Fitting a nanobody to a PilZ domain protein

A surface made of beta strands poses a mixed chemical problem. Nonpolar side chains and exposed backbone lie next to charged groups, and a binder has to cover them while making up for the water it displaces. The site considered here, on a PilZ domain-containing protein from Nocardia, has valines and glycines along its strands, with glutamates and arginines close by.

What follows is a ranked series of nanobody variants. Every structure and outcome is computed, and nothing here comes from a binding measurement.

The target sequence: MTSPYLRIPIDADQGFPQAVRIALGQRIYVLSFSVTVTDETLLASDKPLSLPRPGAYLVLDVSAEQAQGTRILFHRKLVPSLEYGAHELGLVFTELAVHPRNLNGAGAFGSVVTGGVVTRWAS

The starting nanobody: QLQLVESGGGLVQAGGSMRLSCAASGFSDIFSMGWHRQAPGKQRELVAKIILGFLIYDDSVKGRFTISRDNTKNTVYLQMNSLKVEDTAVYYCAAKAFSGGYLKDYWGQGTQVTVSS

In silico complex, binder last:
């Protein structure tokens, strides 16, 4: 009855910015994650930064690939445990933490992005 | 007709347990379901919700309350253990579901939970 959902297949330790392509409901979506840091003192942290916080936040861009090009669905700062609607998509994120060293590349520094997505166009 | 129907409220002594149920009917695209509560003179606050497969709890109930879902019935439950007088409130079932490409909020009528010392 309810549409199946997909856990977003992102490995945050691969670094930011990054993008993942997902296939859902016969469509391809591109989820692009970027981190904004406005307080550079946060870059000295030796631990992942929980986001959002004063001076840093994670932005998600979602687009759909179509025969006639790309359709932009969503551009939002992410907040944990908030329900997001983007046209046919529903999204939620439950853990958002980025280690400053992952802003410069891949490494096992303990960054995490946990979330799920569903489309109302199941099948 | 879209409906959320709560059941299971009532009077219980502090330290006791109670289970609330919420049945959703007429929905085809439920994104999240859960429970909010409102004590007299207070604002309505989140207690617990299920979004997709993720469980979200307010800090005040973690470890005491458990939210669960029966996927075959579109029903969510709130198991409330180790109840305190501070848990006294009207408990509302809430859902977010797609309507015309937007997530909309739906609310039940509420069920009273009273915890006596």

Each step makes one mutation in the template, meaning the best nanobody so far. Residues are numbered sequentially along each chain rather than by an antibody scheme, and CDR1, CDR2 and CDR3 are the nanobody's binding loops.

Step 1 is L52W, in CDR2, where the leucine lies across target strand residues Y5, V92, G116, V117 and V118. The mutation is predicted to weaken binding, so leucine stays. The variant cannot be placed reliably on the target, which leaves no contacts to inspect. Tryptophan may simply be too bulky here.

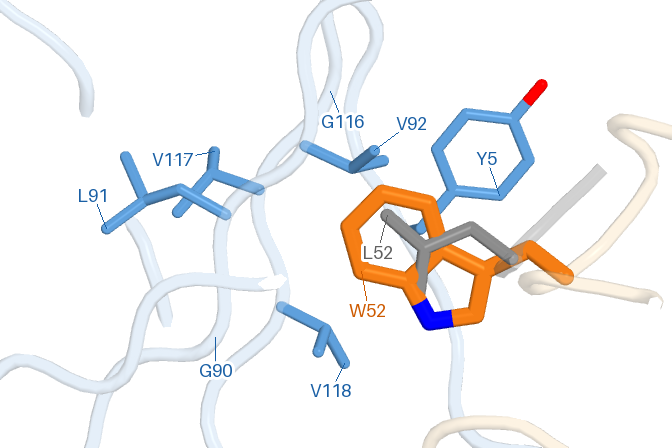
L52W beside target Y5, V92 and G116 to V118, with the old side chain in gray, the new one in orange and target residues in blue. Throughout, dashed lines are the polar contacts of just the one model drawn; only those that persist from model to model count as bonds in the text.

Step 2 is L103T, in CDR3, replacing a leucine that rests on target G85. Against the template, the variant is at a large predicted disadvantage and is dropped. Its position on the target is uncertain. Glycine leaves the strand's backbone exposed, and leucine plausibly covers that spot better than a short, polar threonine can.

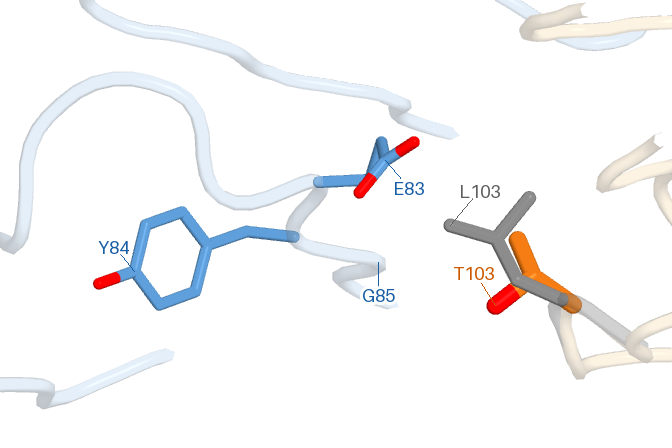
L103T with target E83, Y84 and G85.

Step 3, L52M, returns to the leucine lying over target Y5, V92 and G116 to V118. The predicted call is little change in binding, and the template stands. Methionine keeps those neighbors and adds target L91, while binder D29 gains a salt bridge to target R120. A flexible nonpolar chain seems an adequate substitute, though the added contacts bring no evident benefit.

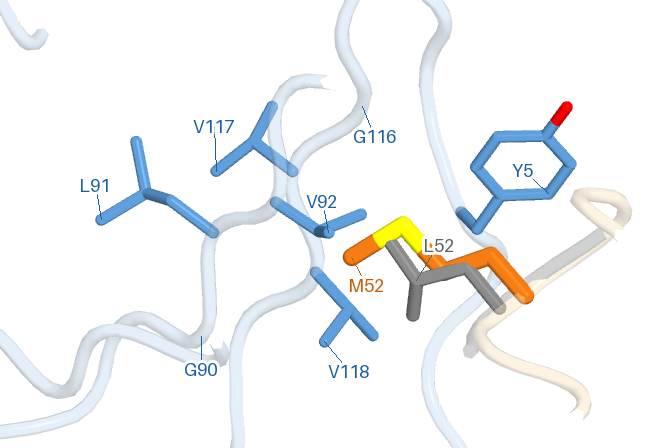
L52M among target Y5, L91, V92 and G116 to V118.

Step 4 is I51V, trimming a CDR2 isoleucine that sits against target E83 and V92. I'd call this a predicted winner, and V51 enters the template. Valine touches the same residues, so the contacts do not explain the gain. Perhaps losing a carbon eases a snug fit.

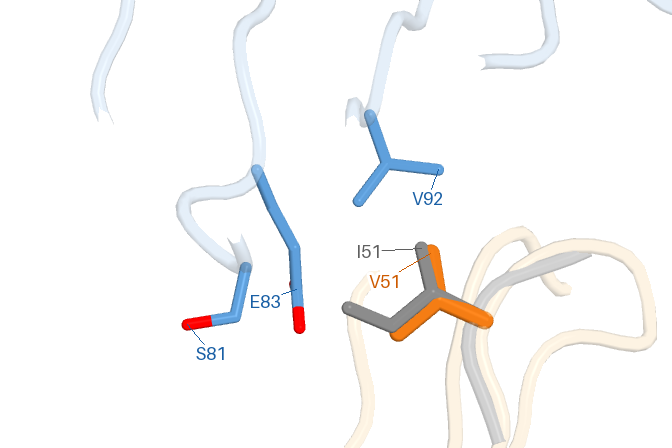
I51V near target S81, E83 and V92.

Step 5 is F31Y, in CDR1, where the phenylalanine meets target E83, G90, L91 and V118. With tyrosine introduced, the computed verdict is impaired binding, so F31 remains. The ring still meets E83, G90 and V118, and the residue now hydrogen bonds to the backbone of L91. That bond may not repay the cost of stripping water from the hydroxyl.

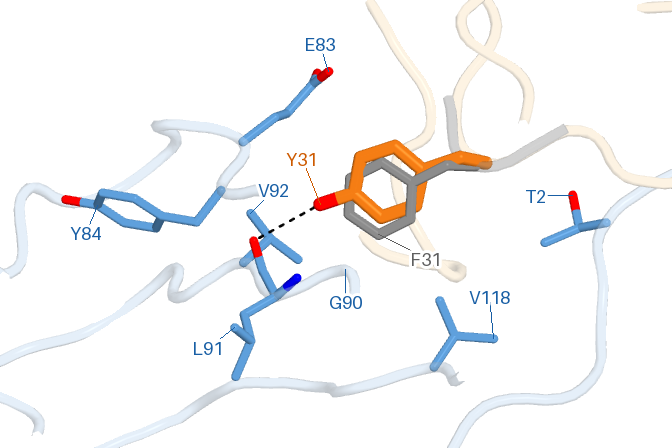
F31Y with target E83, G90, L91 and V118.

Step 6, F31V, replaces the same ring on target E83, G90, L91 and V118 with a small branched group. It produces roughly equivalent predicted binding and is not adopted. Valine only grazes V118. The contacts do not explain the tie, but it suggests that an aromatic ring is not essential here.

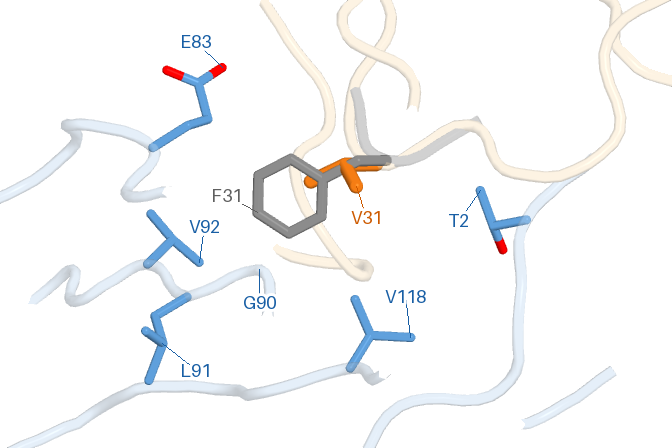
F31V with target E83, G90 to V92 and V118.

Step 7 is S32G, removing a CDR1 side chain that hydrogen bonds to target E83. This is predicted to weaken binding greatly, and serine is kept. No dependable model of the complex emerges. Losing a donor to the carboxylate is a likely cause, and glycine may also loosen the loop.

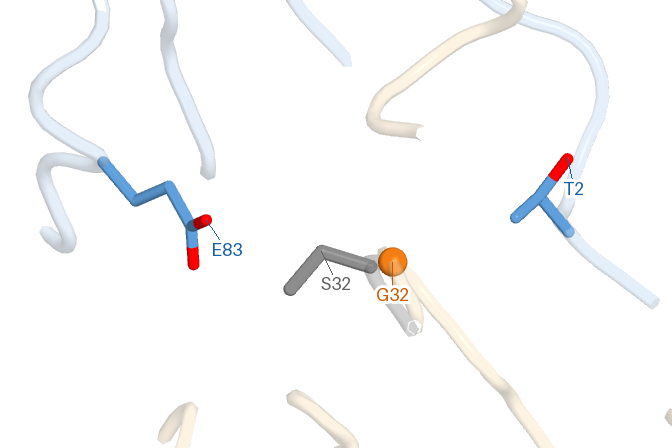
S32G near target T2 and E83, with the variant laid onto the earlier design's pose.

Step 8 is F54M, in CDR2, where the ring spreads over target Y5, R7, V92, T94, T114 and G115. The computed comparison strongly favors the template, which stands. Methionine retains only the contact with T94. A broad, flat ring probably covers these strands in a way that a narrow chain cannot.

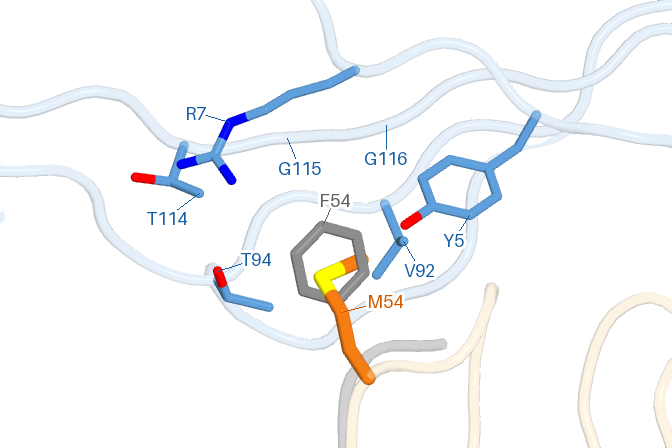
F54M with target Y5, R7, V92, T94 and T114 to G116.

Step 9 is G53E, giving a side chain to a CDR2 glycine that just brushes target Y5. The prediction is enhanced binding, and E53 joins V51 in the template. Glutamate lies against Y5, hydrogen bonds to it and forms a salt bridge with target R7. The gain likely comes from reaching polar partners that glycine leaves unused.

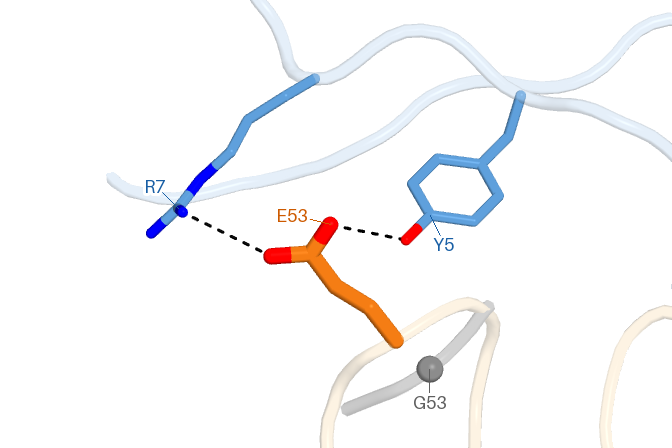
G53E beside target Y5 and R7.

Step 10 is K96N, at a CDR3 lysine that leans on target E83. I'd call it neutral for predicted binding, so lysine stays. Asparagine hardly reaches E83, while binder F31 picks up target V92. Despite the opposite charges, the lysine's contact appears to contribute little.

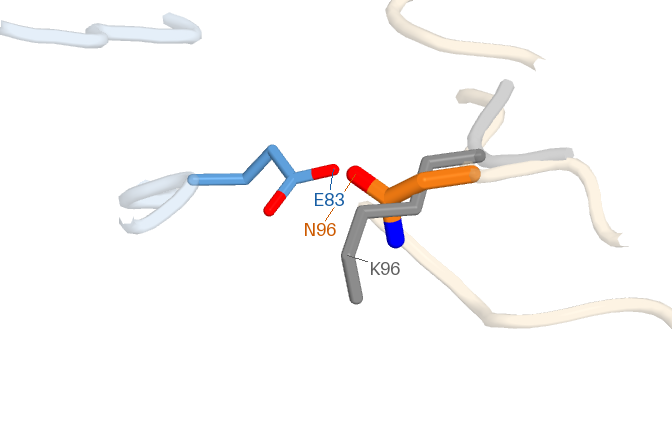
K96N beside target E83.

Step 11, E53R, reverses the charge of the glutamate that engages target Y5 and R7. If arginine goes in, the expected result is severe impairment, so E53 is retained. Arginine still lies on Y5, but the hydrogen bond and salt bridge are gone. Binder D29 also loses a hydrogen bond to target S3, while binder F54 and F98 gain target G116 and G90, respectively. Repulsion from R7 is a reasonable explanation, consistent with glutamate outranking glycine.

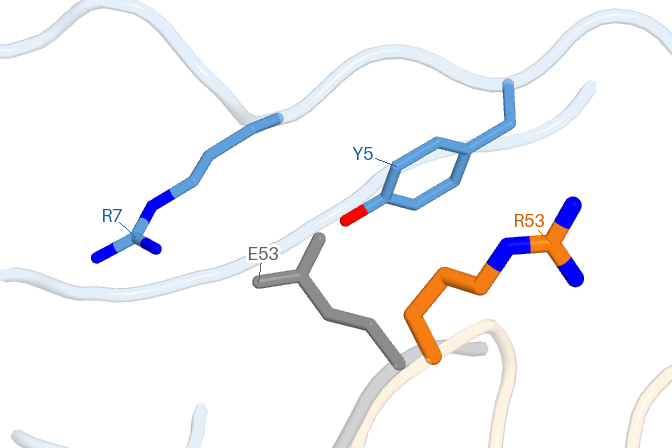
E53R beside target Y5 and R7.

Step 12 is I30M, at a CDR1 isoleucine with no consistent target contact. Compared with the template, it gives about the same modelled binding and is left aside. Methionine finds no lasting partner either, although binder F98 gains target V118. The position probably lies outside the working interface.

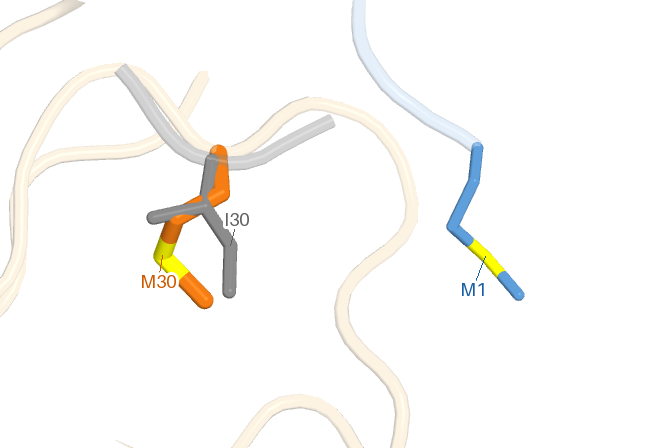
I30M with target M1.

Step 13, F31N, puts an amide where the ring meets target E83, G90, L91 and V118. The mutation is predicted to weaken binding sharply and is discarded. Asparagine only skims E83 and V118, and binder S32 no longer nestles against E83. Since the similarly small valine is tolerated, polarity is a likelier culprit than size.

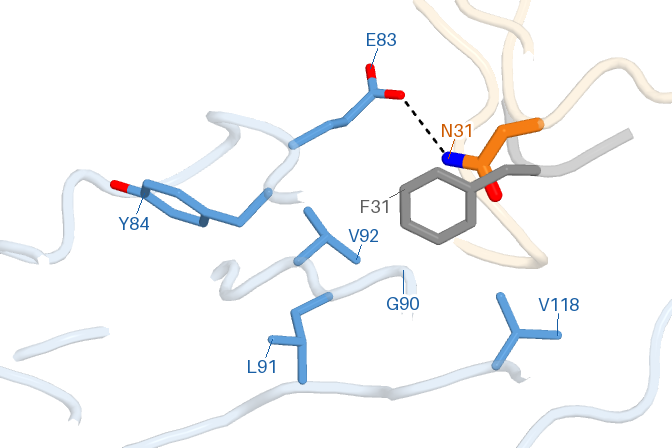
F31N with target E83, G90 to V92 and V118.

Step 14 is I56L, in CDR2, where isoleucine touches target S81 and T94. The predicted advantage goes to the template, which keeps I56. Leucine holds S81 but loses T94. Elsewhere, binder F31 gains target V92, and binder D29 loses its hydrogen bond to target S3. As the two side chains are isomers, the placement of the branch seems to matter.

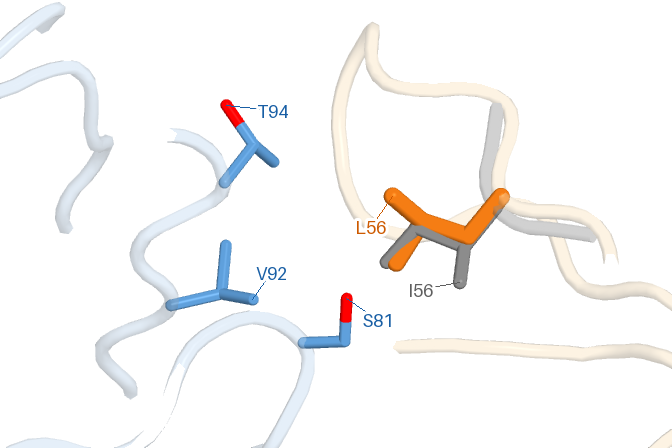
I56L with target S81, V92 and T94.

Step 15 is V51K, replacing the valine set against target E83 and V92. The predicted call is much reduced binding, and valine stays. The variant has no trustworthy bound arrangement. Lysine could in principle pair with E83, but valine's advantage over isoleucine suggests a tight space, poorly suited to a long, charged chain.

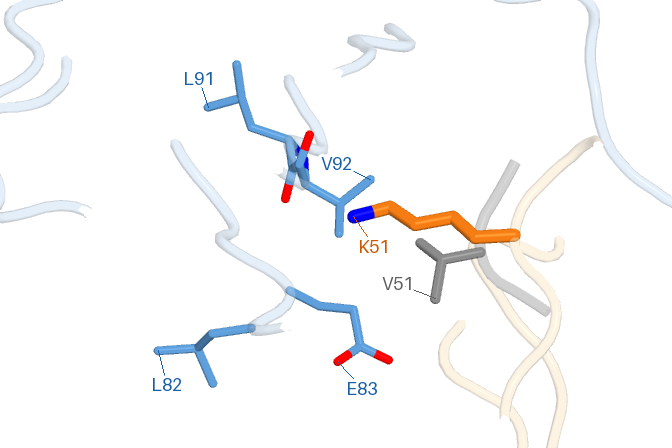
V51K near target L82, E83, L91 and V92, with the variant laid onto the earlier design's pose.

Step 16, I30V, shortens the isoleucine that has no regular partner on the target. I'd call this a predicted draw, leaving the template unchanged. Valine makes only glancing contact with target M1, which again points to a peripheral position.

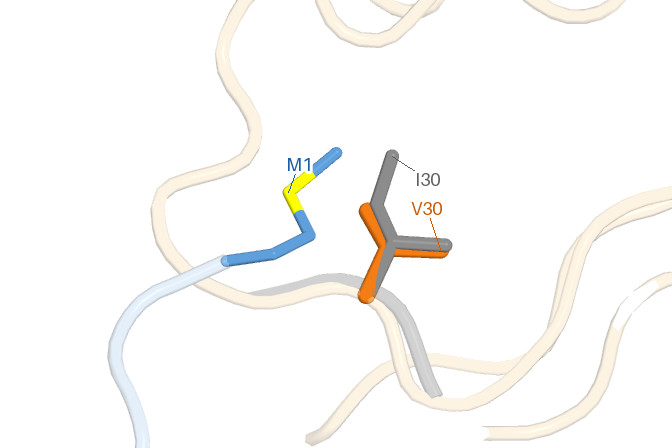
I30V with target M1.

Step 17 is K96R, at the lysine resting against target E83. With arginine in place, the computed verdict is essentially no change, and K96 remains. Arginine keeps the contact and adds both a salt bridge to E83 and a hydrogen bond to its backbone, while binder S32 loses its close fit against E83. These effects may cancel, or, given the tie with asparagine, the position may matter little.

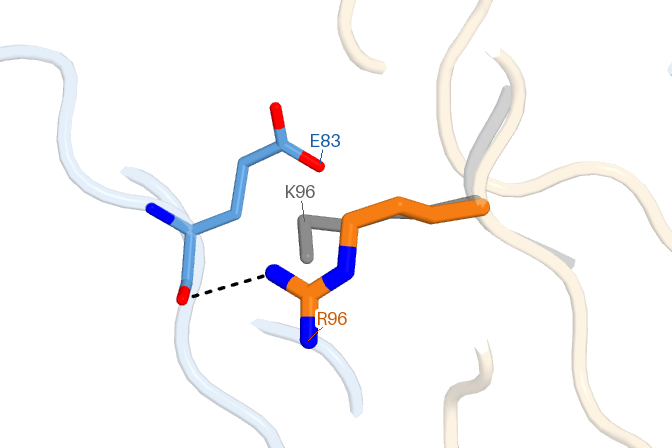
K96R beside target E83.

Step 18 is G101W, at a CDR3 glycine in faint contact with target loop residues H87 and R120. It produces looser predicted binding than the template and is not carried forward. Tryptophan settles on H87, and the backbone of binder G100 hydrogen bonds to R120. These gains do not account for the result; the loop may need glycine's flexibility.

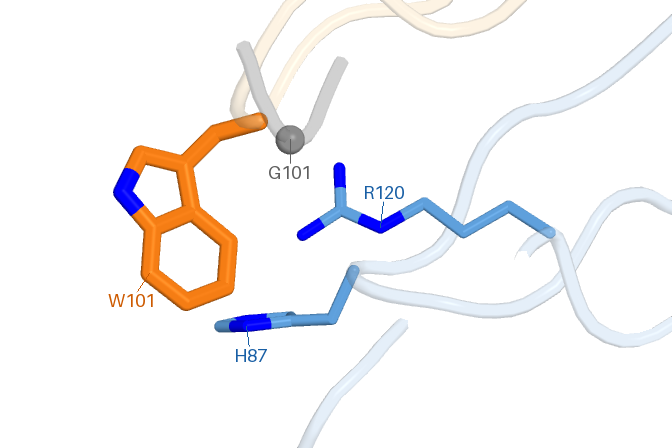
G101W near target H87 and R120, with the old binder laid onto the new pose.

Step 19 is F31M, exchanging the ring on target E83, G90, L91 and V118 for a thioether chain. The mutation is predicted to strengthen binding, and M31 enters the template. Methionine keeps all those neighbors and also reaches target V92. It probably combines the nonpolar character this spot favors with more reach than valine and more freedom than a ring.

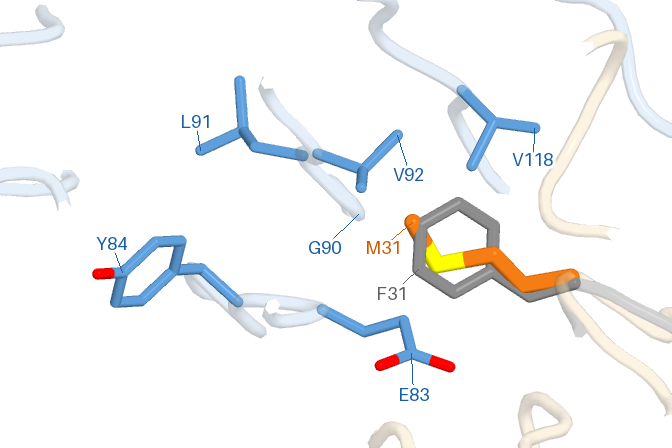
F31M with target E83, G90 to V92 and V118.

The best design overall carries F31M, I51V and G53E. Its predicted binding ranks far above that of the starting nanobody, and its interface is modelled with confidence.

Its sequence: QLQLVESGGGLVQAGGSMRLSCAASGFSDIMSMGWHRQAPGKQRELVAKIVLEFLIYDDSVKGRFTISRDNTKNTVYLQMNSLKVEDTAVYYCAAKAFSGGYLKDYWGQGTQVTVSS

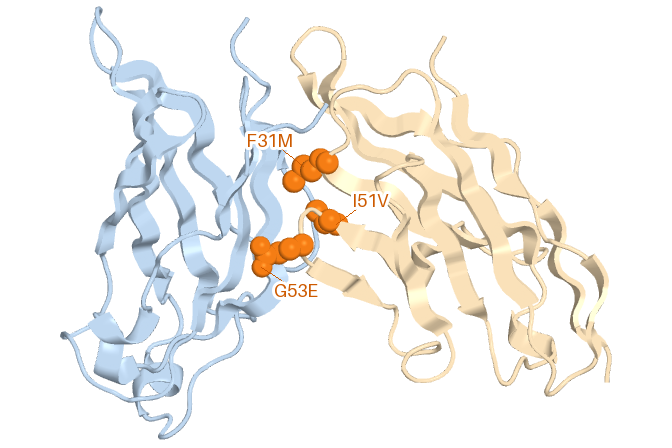
The whole final complex, with the target in pale blue, the binder in pale orange and the side chains from F31M, I51V and G53E as orange spheres.

For this target, the predictions favor well-fitted nonpolar side chains over the strands around its V92 and V118. On the binder, that means flexible methionine at 31, compact valine at 51, leucine or methionine at 52, a flat phenylalanine at 54 and isoleucine at 56. Binder L103 appears important as a cover for target G85. Binder F98 lies against target E88, L89, V118 and R120, though no variant tests it.

Around that patch, the predictions favor specific polar partners: serine at binder position 32 to hydrogen bond with target E83, and glutamate at 53 to pair with target R7. The model also shows salt bridges from binder K49 to target E83 and from binder D29 to target R120, both untested. Binder positions 30 and 96 tolerate the substitutions tried.

The changes to avoid, by these predictions, are polar groups at binder position 31, positive charge at 51 or 53, tryptophan at 52 or 101, and smaller side chains in place of S32, F54 or L103. An extra hydrogen bond or salt bridge does not by itself improve predicted binding, so the shape and polarity of each side chain still have to suit its place on the target.